Two binder helices against dynactin subunit 1

A tryptophan, with two phenylalanines for company, gives this site on dynactin subunit 1 an aromatic patch among polar and charged neighbours. The binder is a 72-residue miniprotein that meets it with two helices. All structures and changes in binding described here are predictions, with no measurement behind them.

Target sequence: MSLQLGSRVEVTGKNVLGTVAYLGNTSFAVGKWVGIILDEPKGKNNGLVNGKQYFECDENCGLFVKQNQLTLIDESGNRIDLSSLETSTPASKLVTPKAGSRLSR

Starting binder: MSEKIKKEIRKFLPYLYESMYISNNIVRSIYNEYRASGGKKKRELKKLLDFFVKISDDLSDSIFYLYPKANQ

Predicted complex (target, then binder):
């Protein structure tokens, strides 16, 4: 199970539910972000951020977070910890370019 | 601001993202232990949970503030 548009989620530690409205890169920060429309005005935006419209909602109902800040709520109401869904060997940390005497640029 | 300062901020931003990601994982770990606890331990875990939730929020706010300034 992975996030998709329309997924129901809980923001971990904030006791608030929301619906995924955006998934992807943004112009305001590096990497992939999840845009959420919260059920309560506990967010920080209305979907318009830094001059770009990612989604639309009432003021303070929008929030951008990283995936590991979310618990997915499936159709059966089961909670799925997204920080554990990408469990893989730590080999990606250990497998570096073998430049030997050089660091990455 | 000067291009030198923008360049320094752009070098700093990845550390803010990584710190936020790590703090989010800490929040998850505390939350899981908090839910499984009771009594005095639960109250102490709640304080720690709130602390790291605020750290994650402040790091996010910092990124949202700094990124446009360093890339405009």
């Amino acid at each position: 199970m992975s996030l998709q548009l329309g997924s129901r989620v809980e923001v971990t530690g904030k006791n608030v539910l929301g619906t995924v409205a955006y998934l992807g890169n943004t112009s305001f920060a590096v990497g992939k972000w999840v845009g959420i429309i919260l059920d309560e005005p506990k967010g920080k935006n209305n979907g318009l951020v830094n001059g770009k419209q990612y989604f639309e909602c009432d003021e303070n109902c929008g929030l951008f977070v990283k995936q590991n800040q979310l618990t997915l709520i499936d159709e059966s109401g089961n909670r799925i910890d997204l920080s554990s869904l990408e469990t893989s060997t730590p080999a990606s940390k250990l497998v570096t370019p073998k430049a030997g005497s050089r660091l990455s640029r | 601001m000067s291009e030198k300062i923008k360049k320094e901020i752009r070098k700093f931003l990845p550390y803010l993202y990584e710190s936020m990601y790590i703090s989010n994982n800490i929040v998850r770990s505390i939350y899981n232990e908090y839910r499984a606890s009771g009594g005095k331990k639960k109250r102490e875990l709640k304080k720690l949970l709130d602390f790291f939730v605020k750290i994650s929020d402040d790091l996010s706010d910092s990124i949202f503030y700094l990124y446009p300034k360093a890339n405009q």

The binder's first helix runs past the target's Val30, Asn68 and Thr12. Its second brings aspartates to the target's Lys14 and Lys44, and a phenylalanine to the target's Phe28, Trp33 and Phe64. Substituted residues always belong to the binder, and the residues they touch to the target. Each design is compared with the working design, the best so far, which begins as the starting binder.

The first design has lysine in place of Val27, glutamine in place of Asn32, methionine in place of Phe64 and lysine in place of Pro68. Val27 rests on the target's Thr12 and Phe64 on the aromatic patch, while Asn32 and Pro68 only graze Asp81 and Asn50. The modelled interface deteriorates sharply. No reliable pose emerges, so the damage cannot be traced to one substitution.

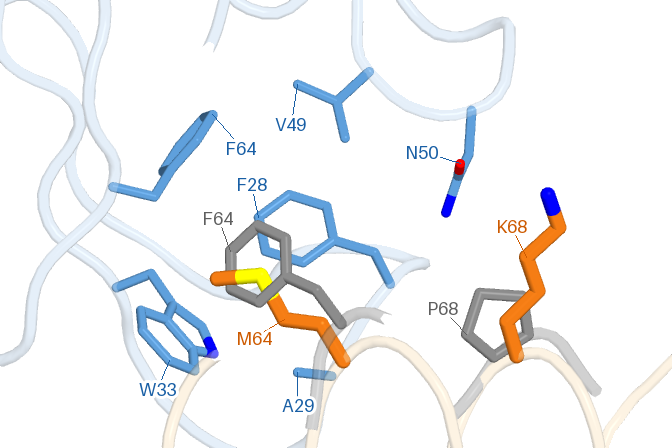
Methionine in place of Phe64 and lysine in place of Pro68 near the target's Phe28, Trp33, Asn50 and Phe64, with old side chains gray, new ones orange and target residues blue. Throughout, dashed lines are the polar contacts of just the one model drawn; the description keeps to bonds found in a majority of the models.

Next comes asparagine alone in place of Pro68, the second-helix residue that brushes the target's Asn50. Predicted binding is essentially unchanged. The new amide hydrogen-bonds to Asn50, but a bond at the rim may gain little over one to water. Proline stays.

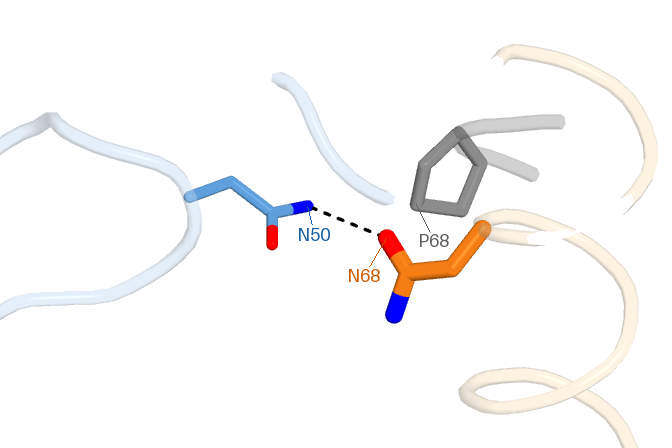
Asparagine in place of Pro68, beside the target's Asn50.

Another design puts leucine in place of Tyr21, histidine in place of both Tyr31 and Phe64, and phenylalanine in place of Asn32. Tyr21 lies on the target's Asn68, Tyr31 on Thr12 and Gly13, and Phe64 on the patch, while Asn32 skims Asp81. The modelled interface holds about level, and nothing is adopted. Leu21 keeps the backbone hydrogen bond to Asn68 and meets Lys66, but each histidine covers less than its predecessor. New packing on the target's Pro97 and Leu103 may offset these losses.

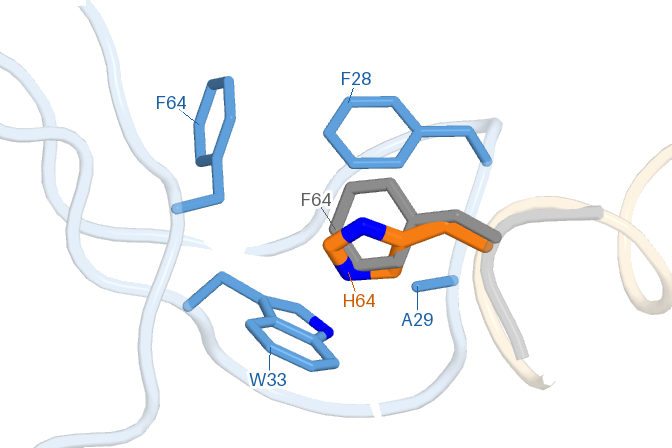
Histidine in place of Phe64 near the target's Phe28, Trp33 and Phe64, with the old binder laid onto the new pose.

Glutamate then goes in place of both Arg28 and Phe64, with alanine in place of Ile63 and histidine in place of Gln72. Arg28 forms a salt bridge with the target's Asp81 and hydrogen-bonds to Thr12, Thr71 and the Leu70 backbone. Phe64 covers the patch, Ile63 grazes Phe28 and Ala29, and Gln72 has no lasting partner. This is expected to be a much weaker binder, with no dependable pose. An acid facing Asp81 and another against aromatic rings are both plausible causes.

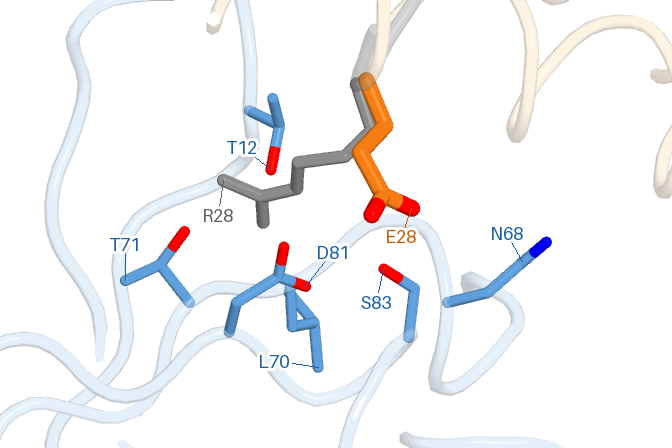
Glutamate in place of Arg28 near the target's Thr12, Leu70, Thr71 and Asp81, with the variant laid onto the earlier pose.

With threonine in place of Tyr21 and histidine in place of Phe64, the substitutions fall on the contacts with the target's Asn68 and the aromatic patch. The modelled interface deteriorates. Thr21 hardly reaches Asn68, and His64 misses the target's Phe64. Since the same histidine appeared in a design that held level, suspicion leans toward the short threonine, though the backgrounds differ.

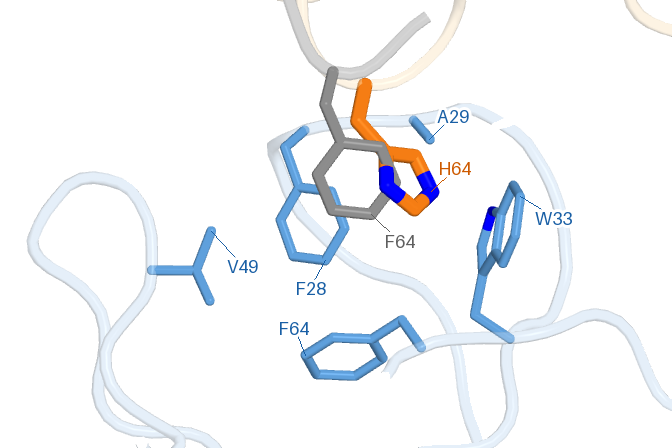
Histidine in place of Phe64, among the target's Phe28, Trp33 and Phe64.

The next design has arginine in place of Lys41, which makes no regular contact, and glutamine in place of Tyr67, which lies across the target's Ser27, Phe28 and Ala29. The modelled interface improves, and this becomes the working design. Gln67 touches only Phe28, and Arg41 stays clear of the target, so the contacts neither explain the gain nor show which substitution supplies it.

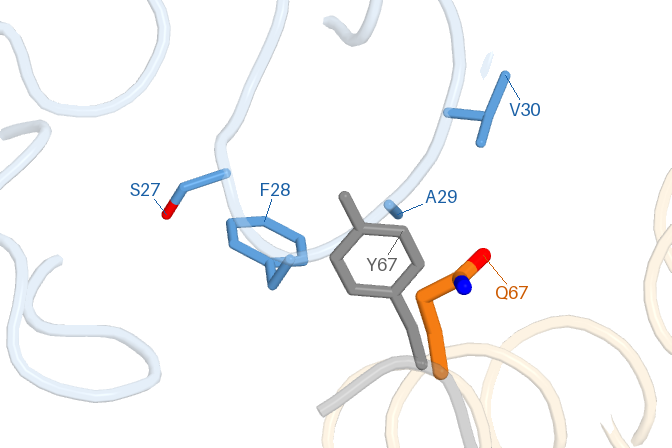
Glutamine in place of Tyr67, beside the target's Ser27, Phe28 and Ala29.

Methionine in place of Phe64 is now tested alone, at the contact with the target's Phe28, Trp33 and Phe64. The result is expected to be a stronger binder and is carried forward. Methionine reaches the same rings, and the binder's Tyr21 gains packing on the target's Pro90. A flexible, nonpolar side chain may let the helices settle a little differently while keeping the patch covered.

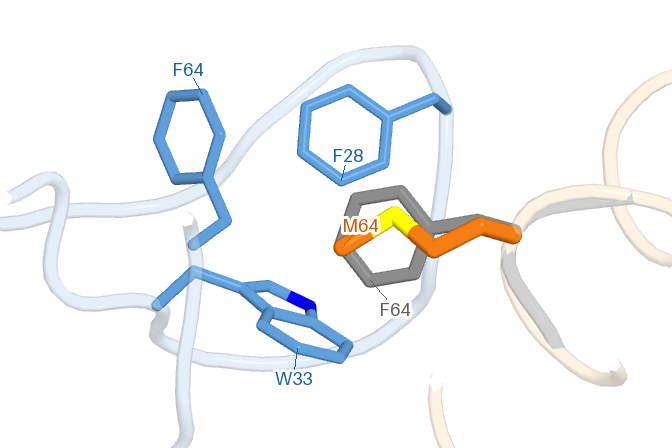
Methionine in place of Phe64 against the target's Phe28, Trp33 and Phe64, with the old binder laid onto the new pose.

Leucine in place of Met20 comes with glutamine in place of each of Asn24, Leu49 and Asp57. Met20 lies against the target's Trp33 and Lys66, Asn24 hydrogen-bonds to Asn68, Leu49 rests on Gly13, and Asp57 pairs with Lys14. The modelled interface deteriorates badly, leaving no trustworthy pose. Neutralising a salt-bridge partner and lengthening a well-placed amide could each contribute.

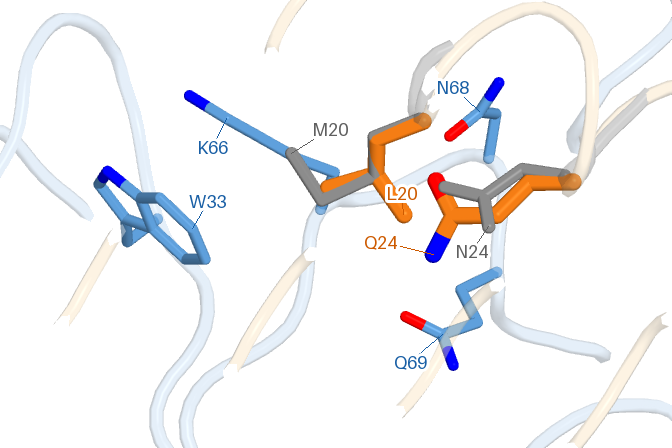
Glutamine in place of Asn24 and leucine in place of Met20 near the target's Trp33, Lys66, Asn68 and Gln69, with the variant laid onto the earlier pose.

Tyrosine in place of Arg28 changes a residue that, in the working design, pairs with the target's Asp81 and hydrogen-bonds to Ser83 and the backbones of Asn68 and Leu70. A weaker binder is expected. The ring still lies on Asp81 and Ser83, but the salt bridge and hydrogen bonds go, as does Tyr21's contact with the target's Pro90. Packing alone seems a poor exchange for a positive hydrogen-bond donor here.

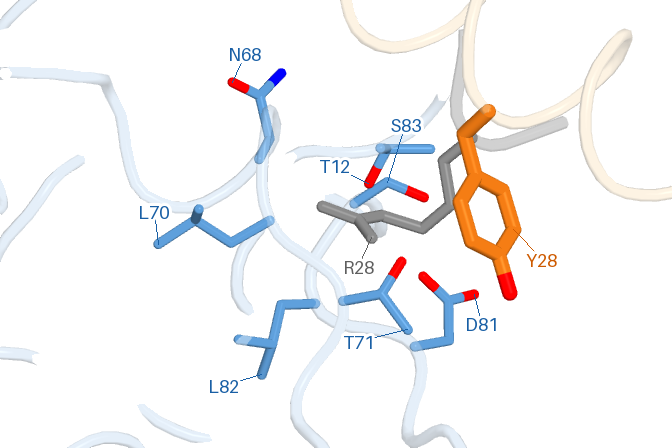
Tyrosine in place of Arg28, near the target's Asn68, Leu70, Asp81 and Ser83.

The following design carries glutamate in place of Arg35, which sits near the like charge of the target's Arg79, and threonine in place of Ile63, which skims Ala29 and Trp33. The modelled interface deteriorates greatly. Glu35 finds no steady partner, and Thr63 remains marginal. Elsewhere, the binder's Tyr17 and Tyr31 lose their hydrogen bonds to the target's Val30 backbone and Glu10. Either substitution may have disturbed the seating of the helices.

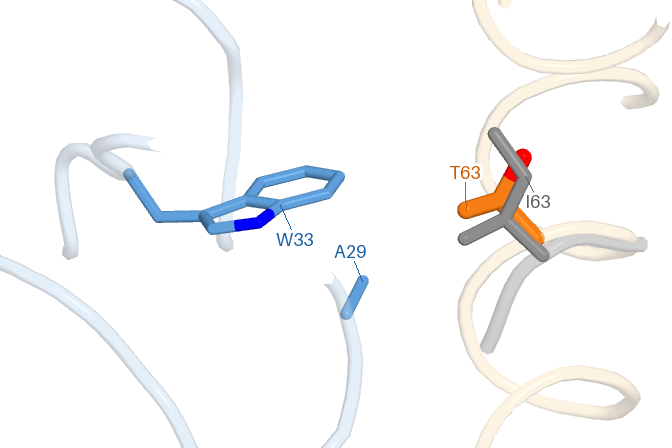
Threonine in place of Ile63, next to the target's Ala29 and Trp33.

Tyrosine is then tried in place of Pro68, which by now rests on the target's Phe28. This is expected to be a weaker binder. Tyr68 lies against Asn50 instead, and the binder's Tyr17 picks up Lys66. Asparagine was tolerated here in the starting binder, so the cost probably reflects the ring's bulk or the lost Phe28 contact more than a strict need for proline.

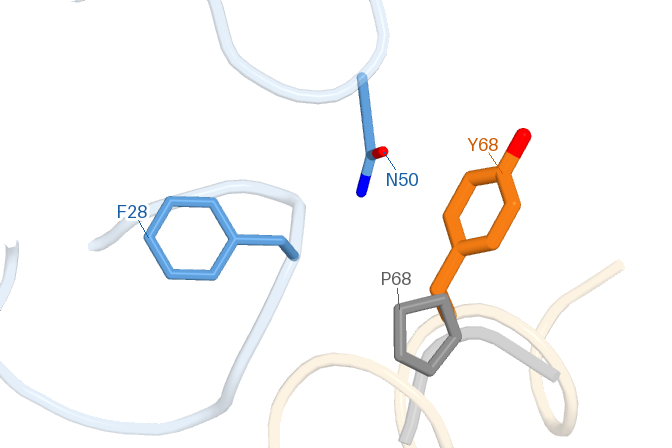
Tyrosine in place of Pro68, with the target's Phe28 and Asn50.

Another design combines glutamate in place of Pro14, lysine in place of Glu18, tyrosine in place of Arg28 and arginine in place of Pro68. Pro14 and Glu18 have no stable partners, while Arg28 pairs with the target's Asp81 and Pro68 touches Phe28. The modelled interface deteriorates severely, and the pose shifts. Tyr28 hydrogen-bonds to Asp81 without replacing the salt bridge, and Arg68 only brushes Asn50. The tyrosine was costly alone, and the other substitutions seem to add to the loss.

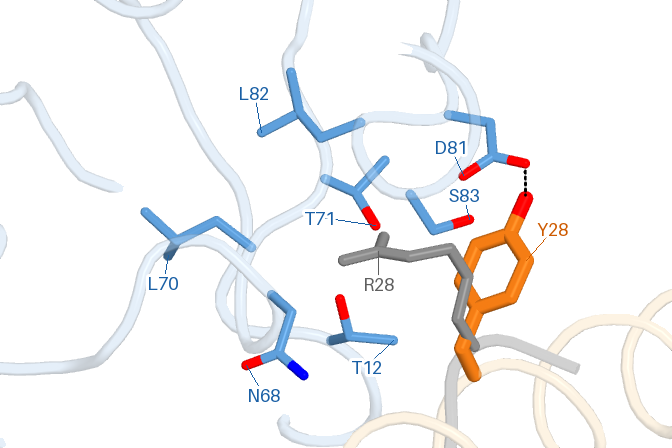
Tyrosine in place of Arg28, with the target's Thr12, Leu70, Asp81 and Ser83.

Along the first helix come isoleucine in place of Pro14, aspartate in place of Tyr15, valine in place of Tyr17 and serine in place of Glu18. Tyr17 lies on the target's Val30 and hydrogen-bonds to its backbone, Tyr15 grazes Thr96, and the others make no steady contact. A far weaker binder is expected. Val17 scarcely reaches Val30, which the binder's Gln67 now engages instead. The loss of tyrosine's reach and hydroxyl at position 17 is a likely, though unisolated, cause.

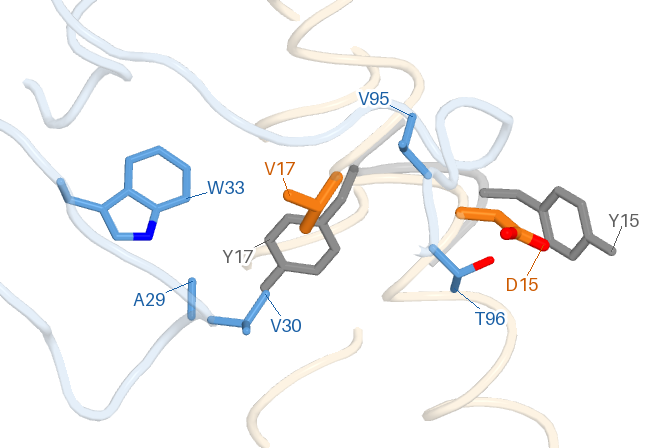
Valine in place of Tyr17 and aspartate in place of Tyr15, near the target's Val30, Trp33 and Thr96.

The next set is aspartate in place of Glu18, phenylalanine in place of Asn25, proline in place of Asp57 and asparagine in place of Gln67. Glu18 has no regular partner, Asn25 hydrogen-bonds to the target's Asn68, Asp57 pairs with Lys14, and Gln67 touches Phe28 and Ala29. The modelled interface deteriorates heavily, and no convincing pose remains. Proline removes a charge and may kink the second helix, while phenylalanine cannot supply an amide's hydrogen bond.

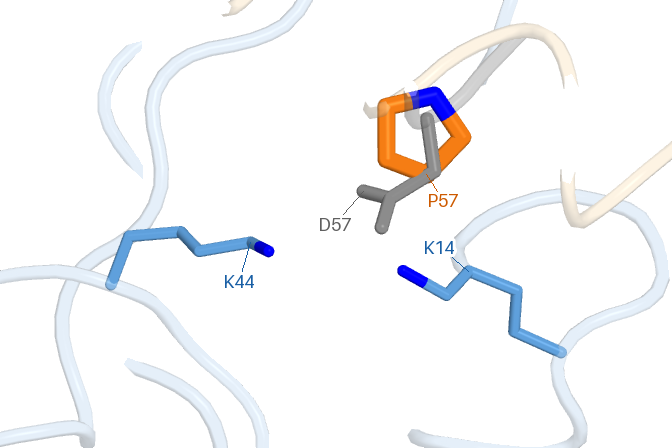
Proline in place of Asp57 near the target's Lys14 and Lys44, with the variant laid onto the earlier pose.

Threonine in place of Val27 and lysine in place of Arg28 are joined by glutamine in place of Ser60 and phenylalanine in place of Met64. Val27 rests on the target's Thr12, Arg28 pairs with Asp81, Ser60 grazes Trp33 and Phe64, and Met64 covers the patch. The modelled interface improves, making this the working design. Lys28 keeps the salt bridge and the bond to the Leu70 backbone, while Thr27 only skims Thr12. Gln60 lies on Trp33 and hydrogen-bonds to the backbone of the target's Phe64, and the restored phenylalanine spans the patch and Ala29. Glutamine's longer reach is an attractive explanation, but the gain belongs to the set.

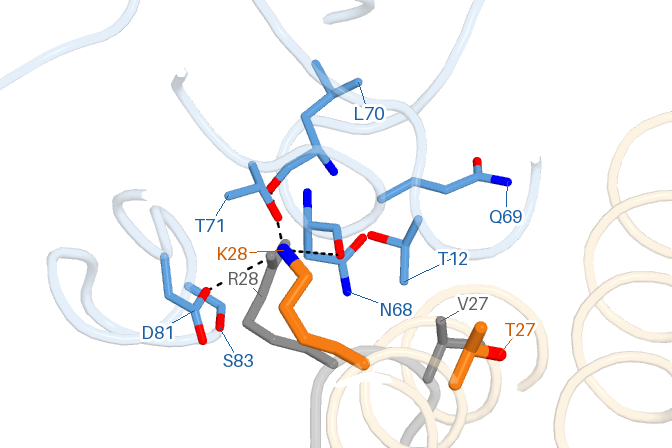
Lysine in place of Arg28 and threonine in place of Val27, near the target's Thr12, Leu70 and Asp81.

Glutamate in place of Lys28 is tested with phenylalanine in place of Arg35, leucine in place of Gln67 and glutamine in place of Pro68. Lys28 pairs with the target's Asp81, Arg35 lies against Arg79, and the other two touch Phe28. This is expected to be a much weaker binder, and its pose cannot be trusted. Repulsion from Asp81 would fit both designs with glutamate at position 28, although neither isolates it.

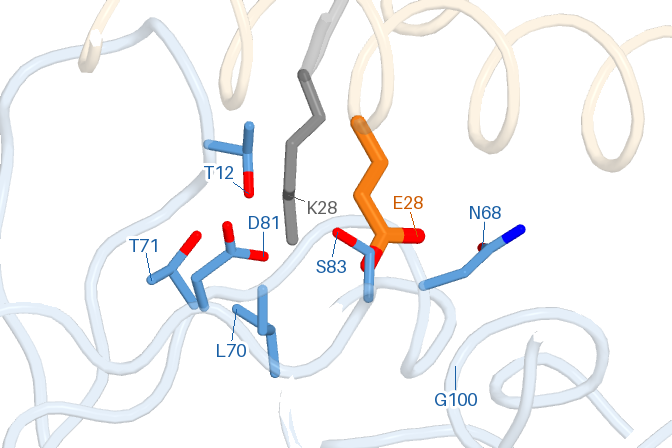
Glutamate in place of Lys28, near the target's Thr12, Leu70 and Asp81.

Threonine in place of Ser29 alters a first-helix residue with no steady target contact. The modelled interface is about the same. Threonine finds no partner either, which probably explains the indifference, and serine stays.

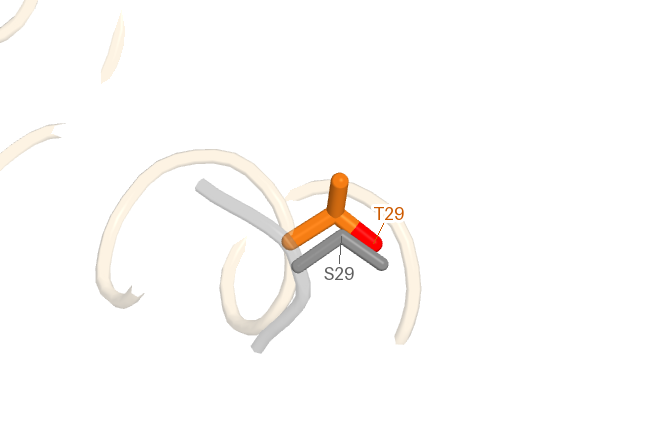
Threonine in place of Ser29, with no target residue close enough to be drawn.

Phenylalanine in place of Met20 changes the side chain lying against the target's Trp33 and Lys66. The modelled interface deteriorates. The ring keeps those contacts and adds Gln69, but the binder's Tyr31 loses its packing on the target's Glu10. A rigid ring may fit this space less easily than methionine and nudge the helix.

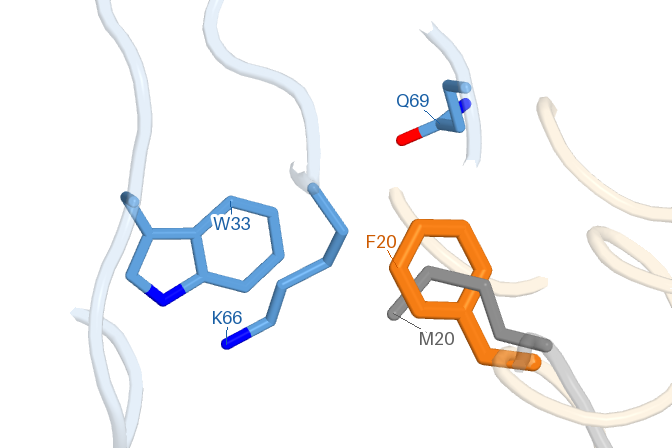
Phenylalanine in place of Met20, among the target's Trp33, Lys66 and Gln69.

The best design overall has threonine in place of Val27, lysine in place of Arg28, arginine in place of Lys41, glutamine in place of Ser60 and glutamine in place of Tyr67. It is expected to be a far stronger binder than the start, and its interface is modelled with confidence.

Final binder: MSEKIKKEIRKFLPYLYESMYISNNITKSIYNEYRASGGKRKRELKKLLDFFVKISDDLQDSIFYLQPKANQ

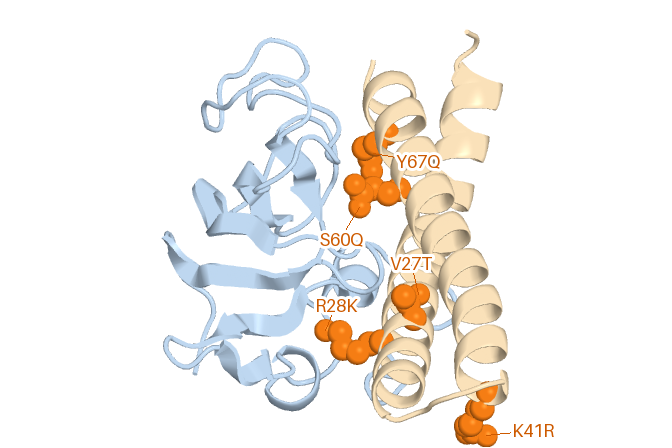
The whole final complex, with the target pale blue, the binder pale orange and side chains that differ from the start as orange spheres.

The predictions favor nonpolar cover for the target's aromatic patch: phenylalanine or methionine at binder position 64, and methionine over phenylalanine at 20. In the best model, Gln60 adds packing on Trp33 and a backbone hydrogen bond, while Gln67 and Pro68 edge the target's Phe28. They also favor lysine or arginine at position 28, facing the target's Asp81 and Leu70 backbone.

With support mainly from combined substitutions, the models favor keeping Asp57 opposite the target's Lys14 and Lys44, where the untested Asp61 also sits. The same holds for Asn24 and Asn25 at the target's Asn68, Tyr17 at Val30 and a sizeable side chain at 21. The binder's Tyr31 completes the polar contacts by bonding to Glu10.

The clearest things to avoid in these predictions are tyrosine at 28 or 68 and phenylalanine at 20, each unfavorable alone. Acids at 28, 35 or 64 and proline at 57 appear only in combinations with much weaker predicted binding, and deserve caution.